The starting design is a 67-residue minibinder that lays its strands along those of its target, a bacterial ABC transporter domain-containing protein.

Target sequence: MSDRPIIRVQHIVKSFGTVMAVNDVSFEVRPGDIFACLGPNGAAKTTIIKMLTTLLRPTTGALELDGLDVTTHRTEVRKRFSKIEA

Starting binder sequence: MIKIEILQIFSEKTKKYFYILLVEDENGKPLLLFVSKEVEKFTEEILKELVKIAKEFLKGKGRVQEV

Backbone model:
């Protein structure tokens, strides 16, 4: 109950034609956590962020932000994000 | 030169903010960080902490997962 994830990514896949940019990725980020994605595929990292911020839809799988499914609550999820200009 | 983009996310459940950092090292290699430091507002001190965290992870300090 007290460990509810802020971000939950479940088996997401994103394909662009024959190119699979994200291939079955799952992870959770909990309050107070620092989670890092490393690897050679920078396109996957950018694609994951675009799906979380509602700019892209996953081909399969699910993403949740603060308990909200990003595909069924797009406007509400989009309102949660702001870019910090530093 | 290291490039850092910062996304701020507001949680309605906690009424606090947390962060996603899109980091690119000097060679253009990307790193994605989720920093769930819940704060009441963005300040210069929070910015300094986020930059420090990004630099530490680029140096291999901290737990990372490959995706």
């Amino acid at each position: 109950m007290s460990d509810r994830p802020i971000i939950r990514v479940q088996h997401i896949v994103k394909s662009f034609g024959t190119v699979m940019a994200v291939n079955d990725v799952s992870f959770e980020v909990r309050p107070g956590d620092i989670f890092a994605c490393l690897g050679p595929n920078g396109a996957a990292k950018t694609t994951i962020i675009k799906m979380l911020t509602t700019l892209l839809r996953p081909t399969t799988g699910a993403l949740e932000l603060d308990g909200l499914d990003v595909t069924t609550h797009r406007t509400e999820v989009r309102k949660r994000f702001s870019k910090i200009e530093a | 030169m290291i490039k850092i983009e910062i996304l701020q996310i507001f949680s309605e459940k906690t009424k606090k903010y947390f962060y996603i950092l899109l980091v690119e090292d000097e060679n253009g290699k990307p790193l994605l960080l989720f920093v769930s430091k819940e704060v009441e507002k963005f300040t210069e001190e929070i910015l300094k902490e986020l930059v420090k965290i990004a630099k530490e992870f680029l140096k291999g300090k901290g737990r990372v997962q490959e995706v």

All structures here are computed, so every effect on binding is a prediction and not a measurement.

The binder's first strand pairs with the target backbone from R80 to I84, its third with target F35 and C37, and its fourth with target A36 and L38. Side chains fill in around these hydrogen bonds: binder F34, for example, sits among target I7, F27, V29, F35 and L52. Each trial changes the best binder so far, called the parent sequence, and is compared with it.

Trial 1 changes F to Y at position 42 and Q to M at position 65. With these applied, predicted binding is greatly reduced. In the parent sequence, loop residue F42 touches target I84, while Q65 in the fourth strand lies against target F35 and pairs with target A36 and L38. The variant cannot be placed reliably, so its contacts offer no explanation.

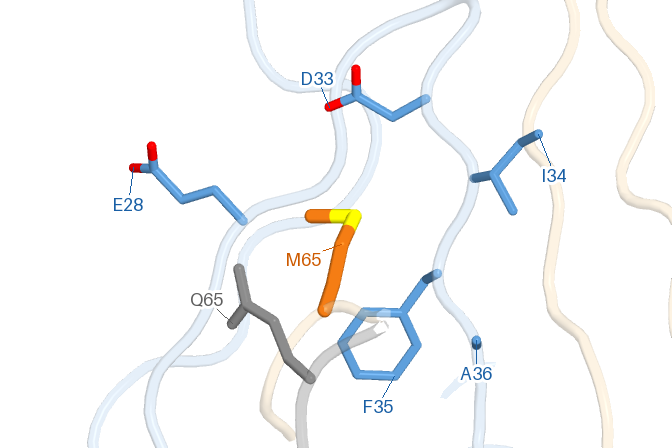
Q to M at position 65, with the old side chain gray, the new one orange, and target E28 and D33 to A36 blue. Throughout, dashed lines are the polar contacts of just the one model drawn; only those that persist from model to model count as bonds in the text.

Trial 2, F to Y at position 34 with V to Q at position 35, is predicted to be strongly affinity-reducing. These third-strand residues normally meet the hydrophobic cluster around target F27 and the side chain of target I34, respectively. No dependable bound arrangement emerges. Burying new polar groups may be costly, though neither change is tested alone.

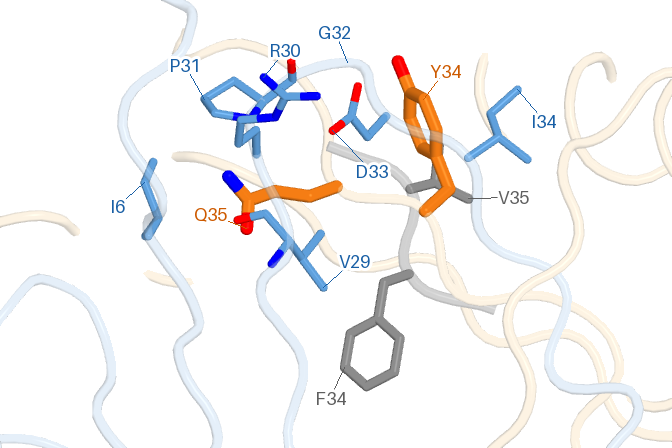
F to Y at position 34 and V to Q at position 35, beside target I6 and V29 to I34.

Trial 3 changes E to D at position 12 and V to T at position 64. As far as predicted binding goes, the pair is beneficial. Binder D12 keeps the loop's backbone hydrogen bond to target D66 but no longer reaches target R80. In the fourth strand, T64 stays against target L38 and leaves target A36, which binder L31 now touches. Threonine keeps valine's strand-friendly branching and adds a hydroxyl, but the contacts do not explain the gain. Both changes enter the parent sequence.

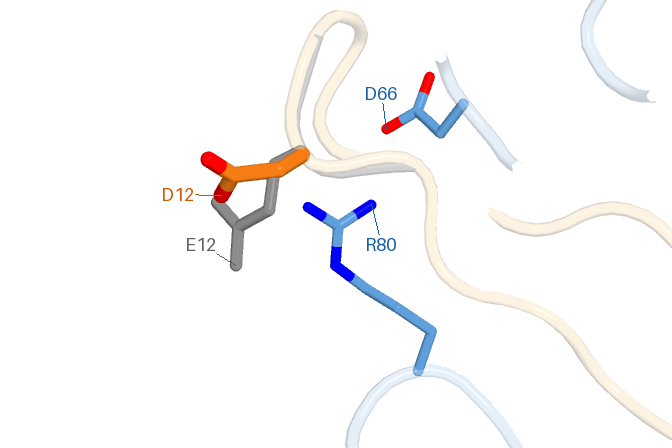
E to D at position 12, with target D66 and R80.

Trial 4 introduces L to F at position 33, and the modelled affinity is severely compromised. The leucine rests on target F35 and A36. The phenylalanine keeps target F35 but trades A36 for target C37, K45, I48 and I49, and bonds to the C37 backbone, while binder V35 loses target I34. This suggests that the larger ring pulls the third strand out of its seating, so extra contacts need not mean a better fit.

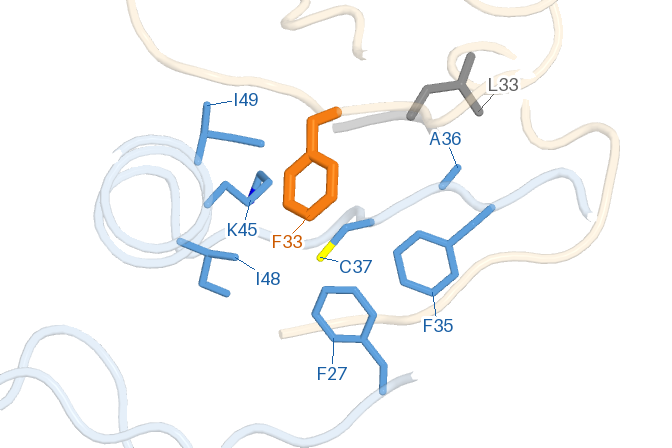
L to F at position 33, with target F35, A36, C37, K45, I48 and I49.

The trial 5 mutant, L to K at position 47 with T to S at position 64, is expected to bind less avidly than the parent sequence. Binder K47, in the helix, still touches target A86, and binder S64 keeps target L38 while adding A36. Binder L33 and F57, however, both leave target F35. Either the new charge or the lost branching could loosen the packing.

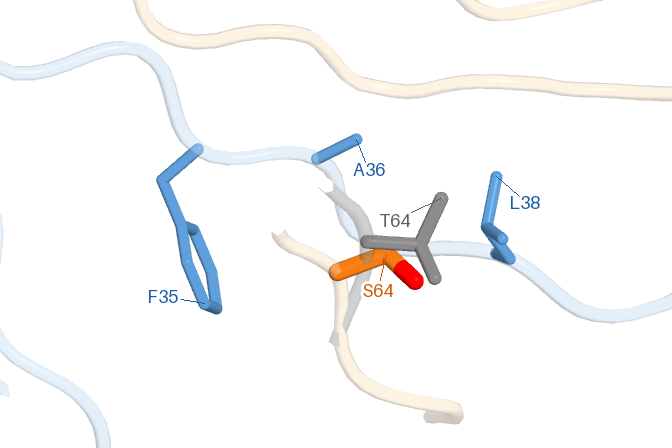
T to S at position 64, with target F35, A36 and L38.

Trial 6 applies I to Q at position 9 and E to W at position 66, and computed binding falls sharply. In the first strand, Q9 keeps isoleucine's neighbours, target L65 and F81, and adds target R80, but it sets a polar amide on a greasy patch. Binder W66 only grazes target L38, as the glutamate does. The polar mismatch is a plausible cause, although the tryptophan cannot be excluded.

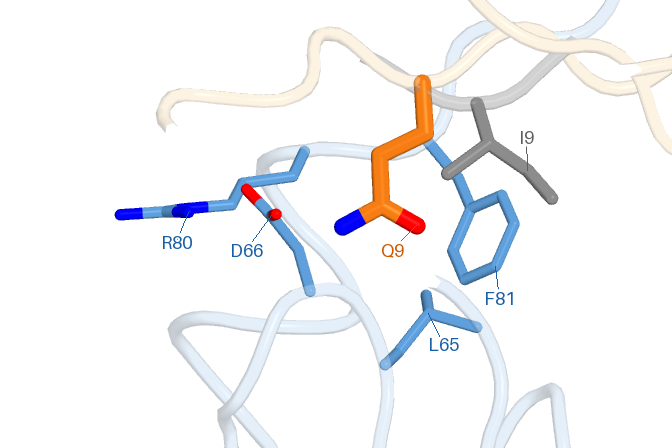
I to Q at position 9, with target L65, D66, R80 and F81.

For trial 7, L to V at position 22 with L to H at position 33, the prediction is strongly affinity-reducing. Shortening the second-strand leucine removes its contact with target I49. Binder H33 keeps target A36 but loses F35. Both changes withdraw hydrophobic contact, which a new salt bridge from binder D12 to target R80 apparently cannot replace.

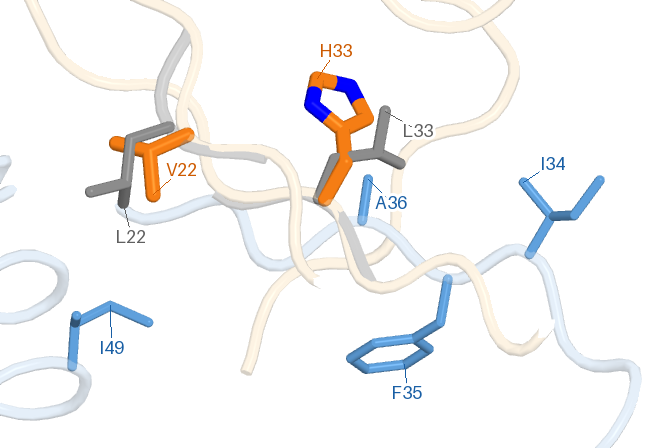
L to H at position 33 and L to V at position 22, with target I34, F35, A36 and I49.

Trial 8 changes I to T at position 6 and L to A at position 33. For modelled binding, this is highly detrimental. In the parent sequence, I6 meets target I84 through both backbone and side chain, and L33 covers target F35 and A36. The smaller replacements offer less nonpolar surface, a possible reason why no trustworthy placement is found.

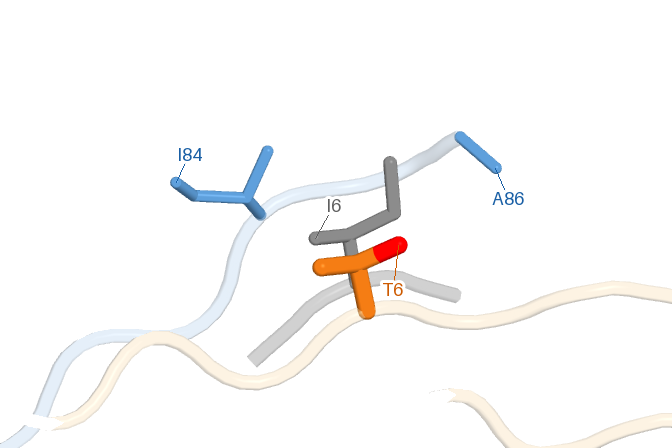
I to T at position 6, with target I84 and A86.

In trial 9, R to L at position 63 gives a predicted affinity that is badly compromised. This loop arginine forms a salt bridge with target D33, leans on target F35 and bonds to the backbone of target A36. Leucine holds none of these steadily. The binder shifts, and its hydrogen bonds to target S82, R80 and D66, from positions 8, 10 and 12, break as well. The arginine therefore seems to help position the whole binder.

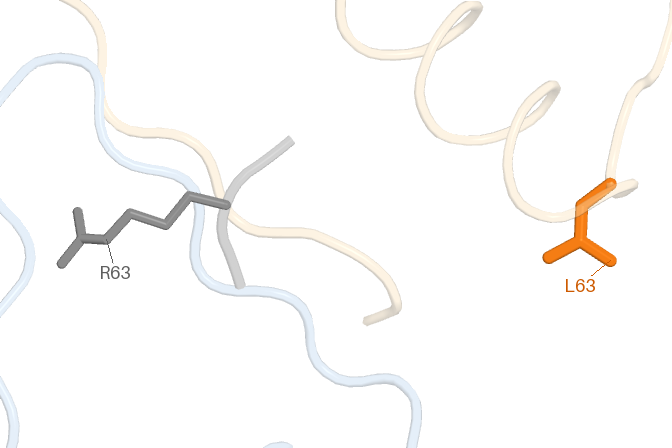
R to L at position 63, with the old binder laid onto the new pose and no target residue near enough to draw.

The trial 10 mutant, D to E at position 12, is expected to bind about as well as the parent sequence, which keeps D12. Glutamate regains contact with target R80 and retains the backbone hydrogen bond to target D66. Because this reversal makes little difference, the gain in trial 3 probably belongs to binder T64.

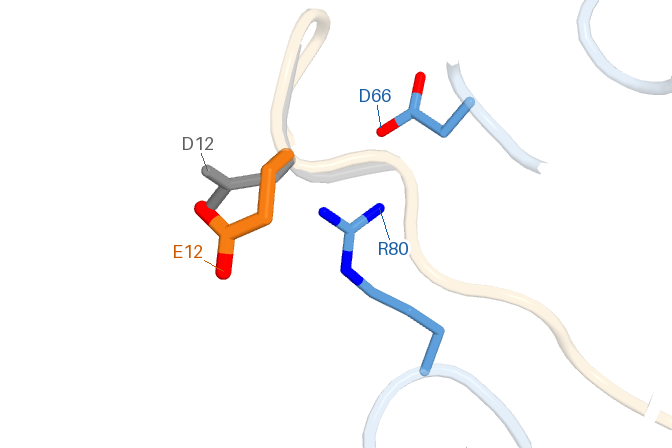
D to E at position 12, with target D66 and R80.

With F to L at position 34 applied in trial 11, predicted binding is reduced. Leucine preserves the backbone pairing and still touches target I7, V29 and F35, but it falls short of target F27 and C37. Being hydrophobic is apparently not enough here, since the pocket seems to need the reach of the ring.

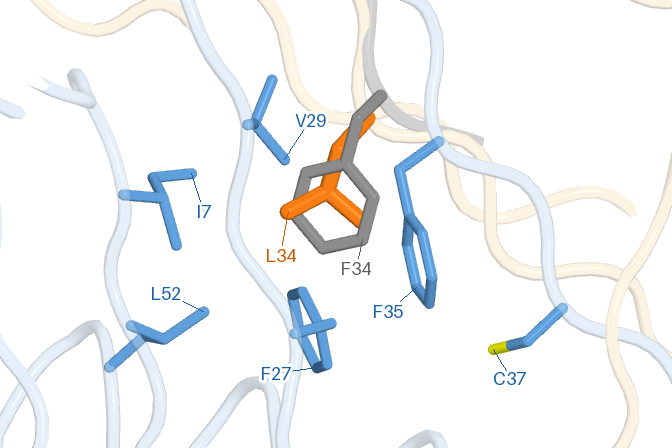
F to L at position 34, among target I7, F27, V29, F35, C37 and L52.

Trial 12, F to Y at position 34 with T to Y at position 64, is computed to be strongly affinity-reducing. Binder Y34 leaves the pocket for target G32, D33 and I34, giving up its backbone pairing with target F35. Binder position 64 moves from target L38 to I34 and A36 as the whole binder shifts. A hydroxyl unsuited to the pocket, the added bulk at position 64, or both could be responsible.

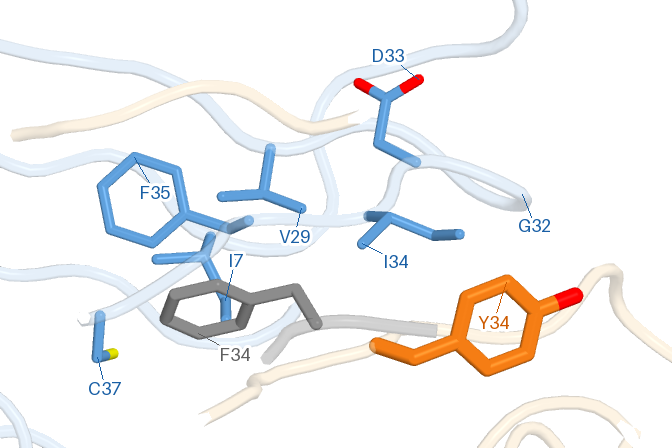
F to Y at position 34, with target I7, V29, G32 to F35 and C37.

Trial 13 changes S to D at position 11 and L to I at position 31. As far as predicted binding goes, this is detrimental. Binder S11, in the first strand, hydrogen bonds to target D66, whereas aspartate brings a negative charge up to that acid. In the third strand, position 31 switches from target A36 to L38. Repulsion is a likely contributor, though it is not isolated.

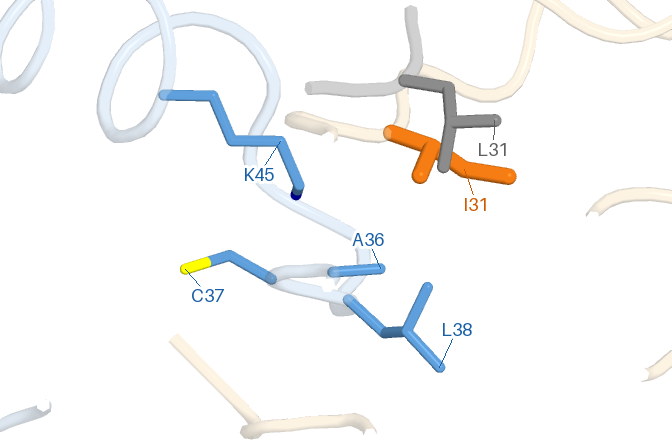
L to I at position 31, with target A36, C37, L38 and K45.

Trial 14 introduces I to V at position 9 and S to G at position 36, and the modelled affinity is improved. Binder V9 still covers target L65 and F81. Binder G36 gives up serine's hydrogen bond to target R30 and its packing against target P31 and D33, yet keeps the backbone bonds to target G32 and D33. Binder F34 exchanges target C37 for L52. Glycine may ease the loop's turn, and valine suits a strand, so either could help. Both are carried forward.

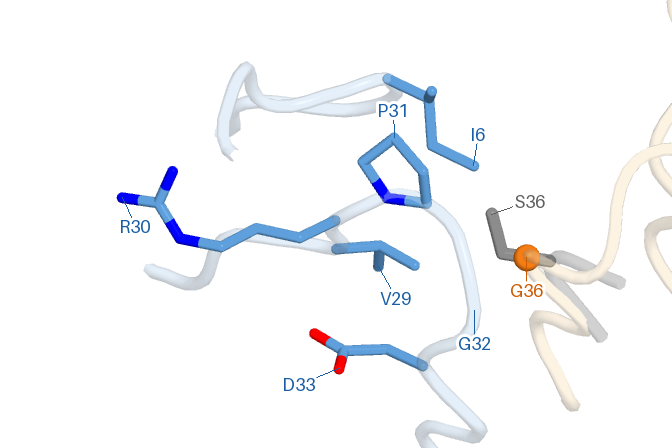
S to G at position 36, with target I6 and V29 to D33.

The trial 15 mutant, P to E at position 30, is expected to bind more avidly than the parent sequence. Proline rests against target G42 and K45, while glutamate only skims that region. Elsewhere, binder V35 gains target I34, binder F57 gains target F35, and binder R63 bridges to target D33. The benefit may be indirect, since removing proline restores a backbone NH and could relax the third strand. E30 joins the parent sequence.

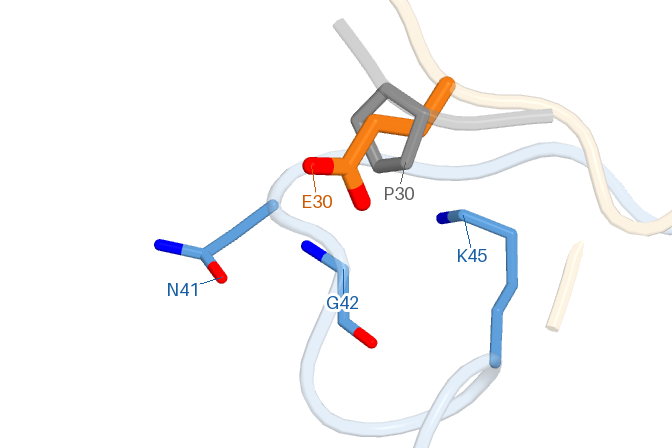
P to E at position 30, with target N41, G42 and K45.

Trial 16 applies L to F at position 31 and T to S at position 64, and predicted binding is reduced. Both positions keep their partners, target L38 for the first and target A36 and L38 for the second, so local contacts explain little. Farther away, binder V35 and F57 lose target I34 and F35, respectively, which suggests looser seating.

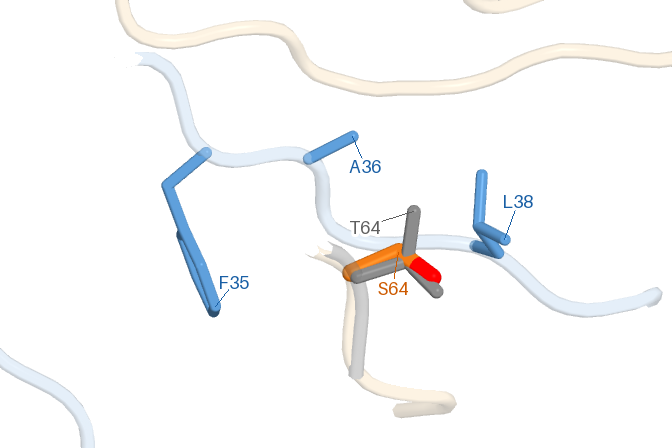
T to S at position 64, beside target F35, A36 and L38.

For trial 17, L to A at position 7 with G to P at position 36, the prediction is affinity-reducing. Binder L7 reaches from the first strand to target I49, F81 and K83, while alanine merely brushes target F81 and S82. Proline touches target I6 and V29 to I34, but it has no backbone NH, and the hydrogen bonds to target G32 and D33 disappear. Either loss could matter.

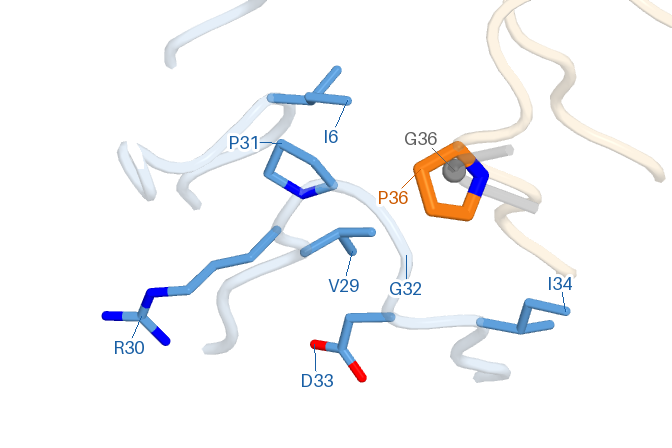
G to P at position 36, with target I6 and V29 to I34.

Trial 18 changes K to S at position 37 and R to I at position 63. For computed binding, this is highly detrimental. Loop position 37 stays at the fringe of target G32 and D33. Isoleucine, however, forfeits arginine's salt bridge to target D33, its contact with target F35 and its hydrogen bonds to the backbone of target E28 and A36. Read alongside trial 9, this points to the lost arginine.

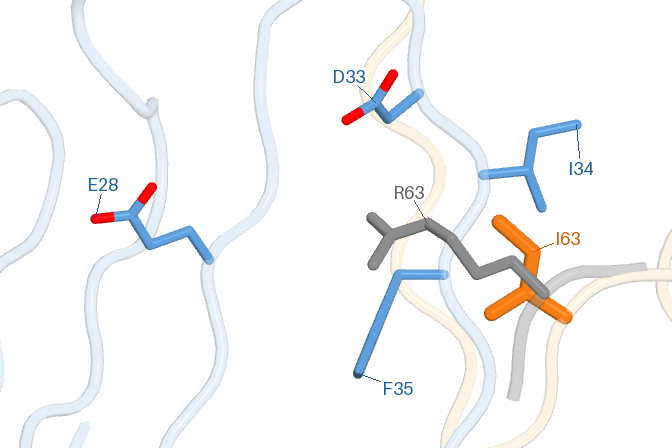
R to I at position 63, with target E28, D33, I34 and F35.

The best design overall comes from trial 15 and carries V9, D12, E30, G36 and T64. Its interface is modelled with confidence, and it is predicted to bind far better than the starting design.

Final binder sequence: MIKIEILQVFSDKTKKYFYILLVEDENGKELLLFVGKEVEKFTEEILKELVKIAKEFLKGKGRTQEV

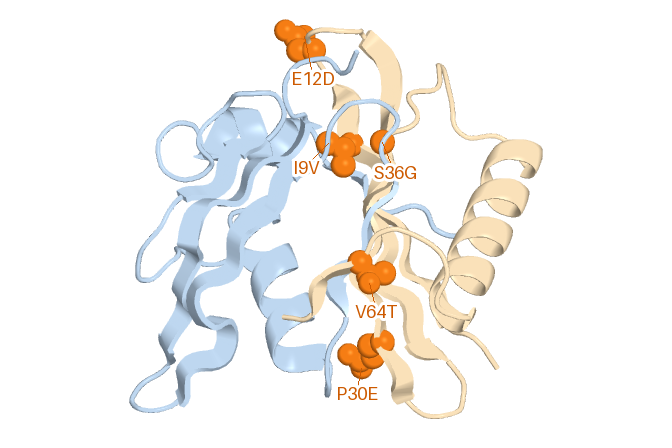
The whole final complex, with the target pale blue, the binder pale orange and the side chains that differ from the start as orange spheres.

The predictions favor a binder that preserves backbone pairing through positions 6, 8 and 10, positions 32, 34 and 36, and positions 63, 65 and 67. On that frame, the clearest side-chain preferences are phenylalanine at 34 to fill the pocket around target F27, leucine at 33, and arginine at 63 facing target D33. Threonine is favored at 64 and glutamate over proline at 30, while either acid serves at 12. Paired changes suggest, less firmly, aliphatic residues at 6, 7, 9 and 22, serine at 11 and glycine at 36. The models argue against polar groups on the hydrophobic patches, an acid at 11 beside target D66, proline at 36, a bulky ring at 33, a smaller side chain at 34 and an aliphatic replacement for the arginine at 63.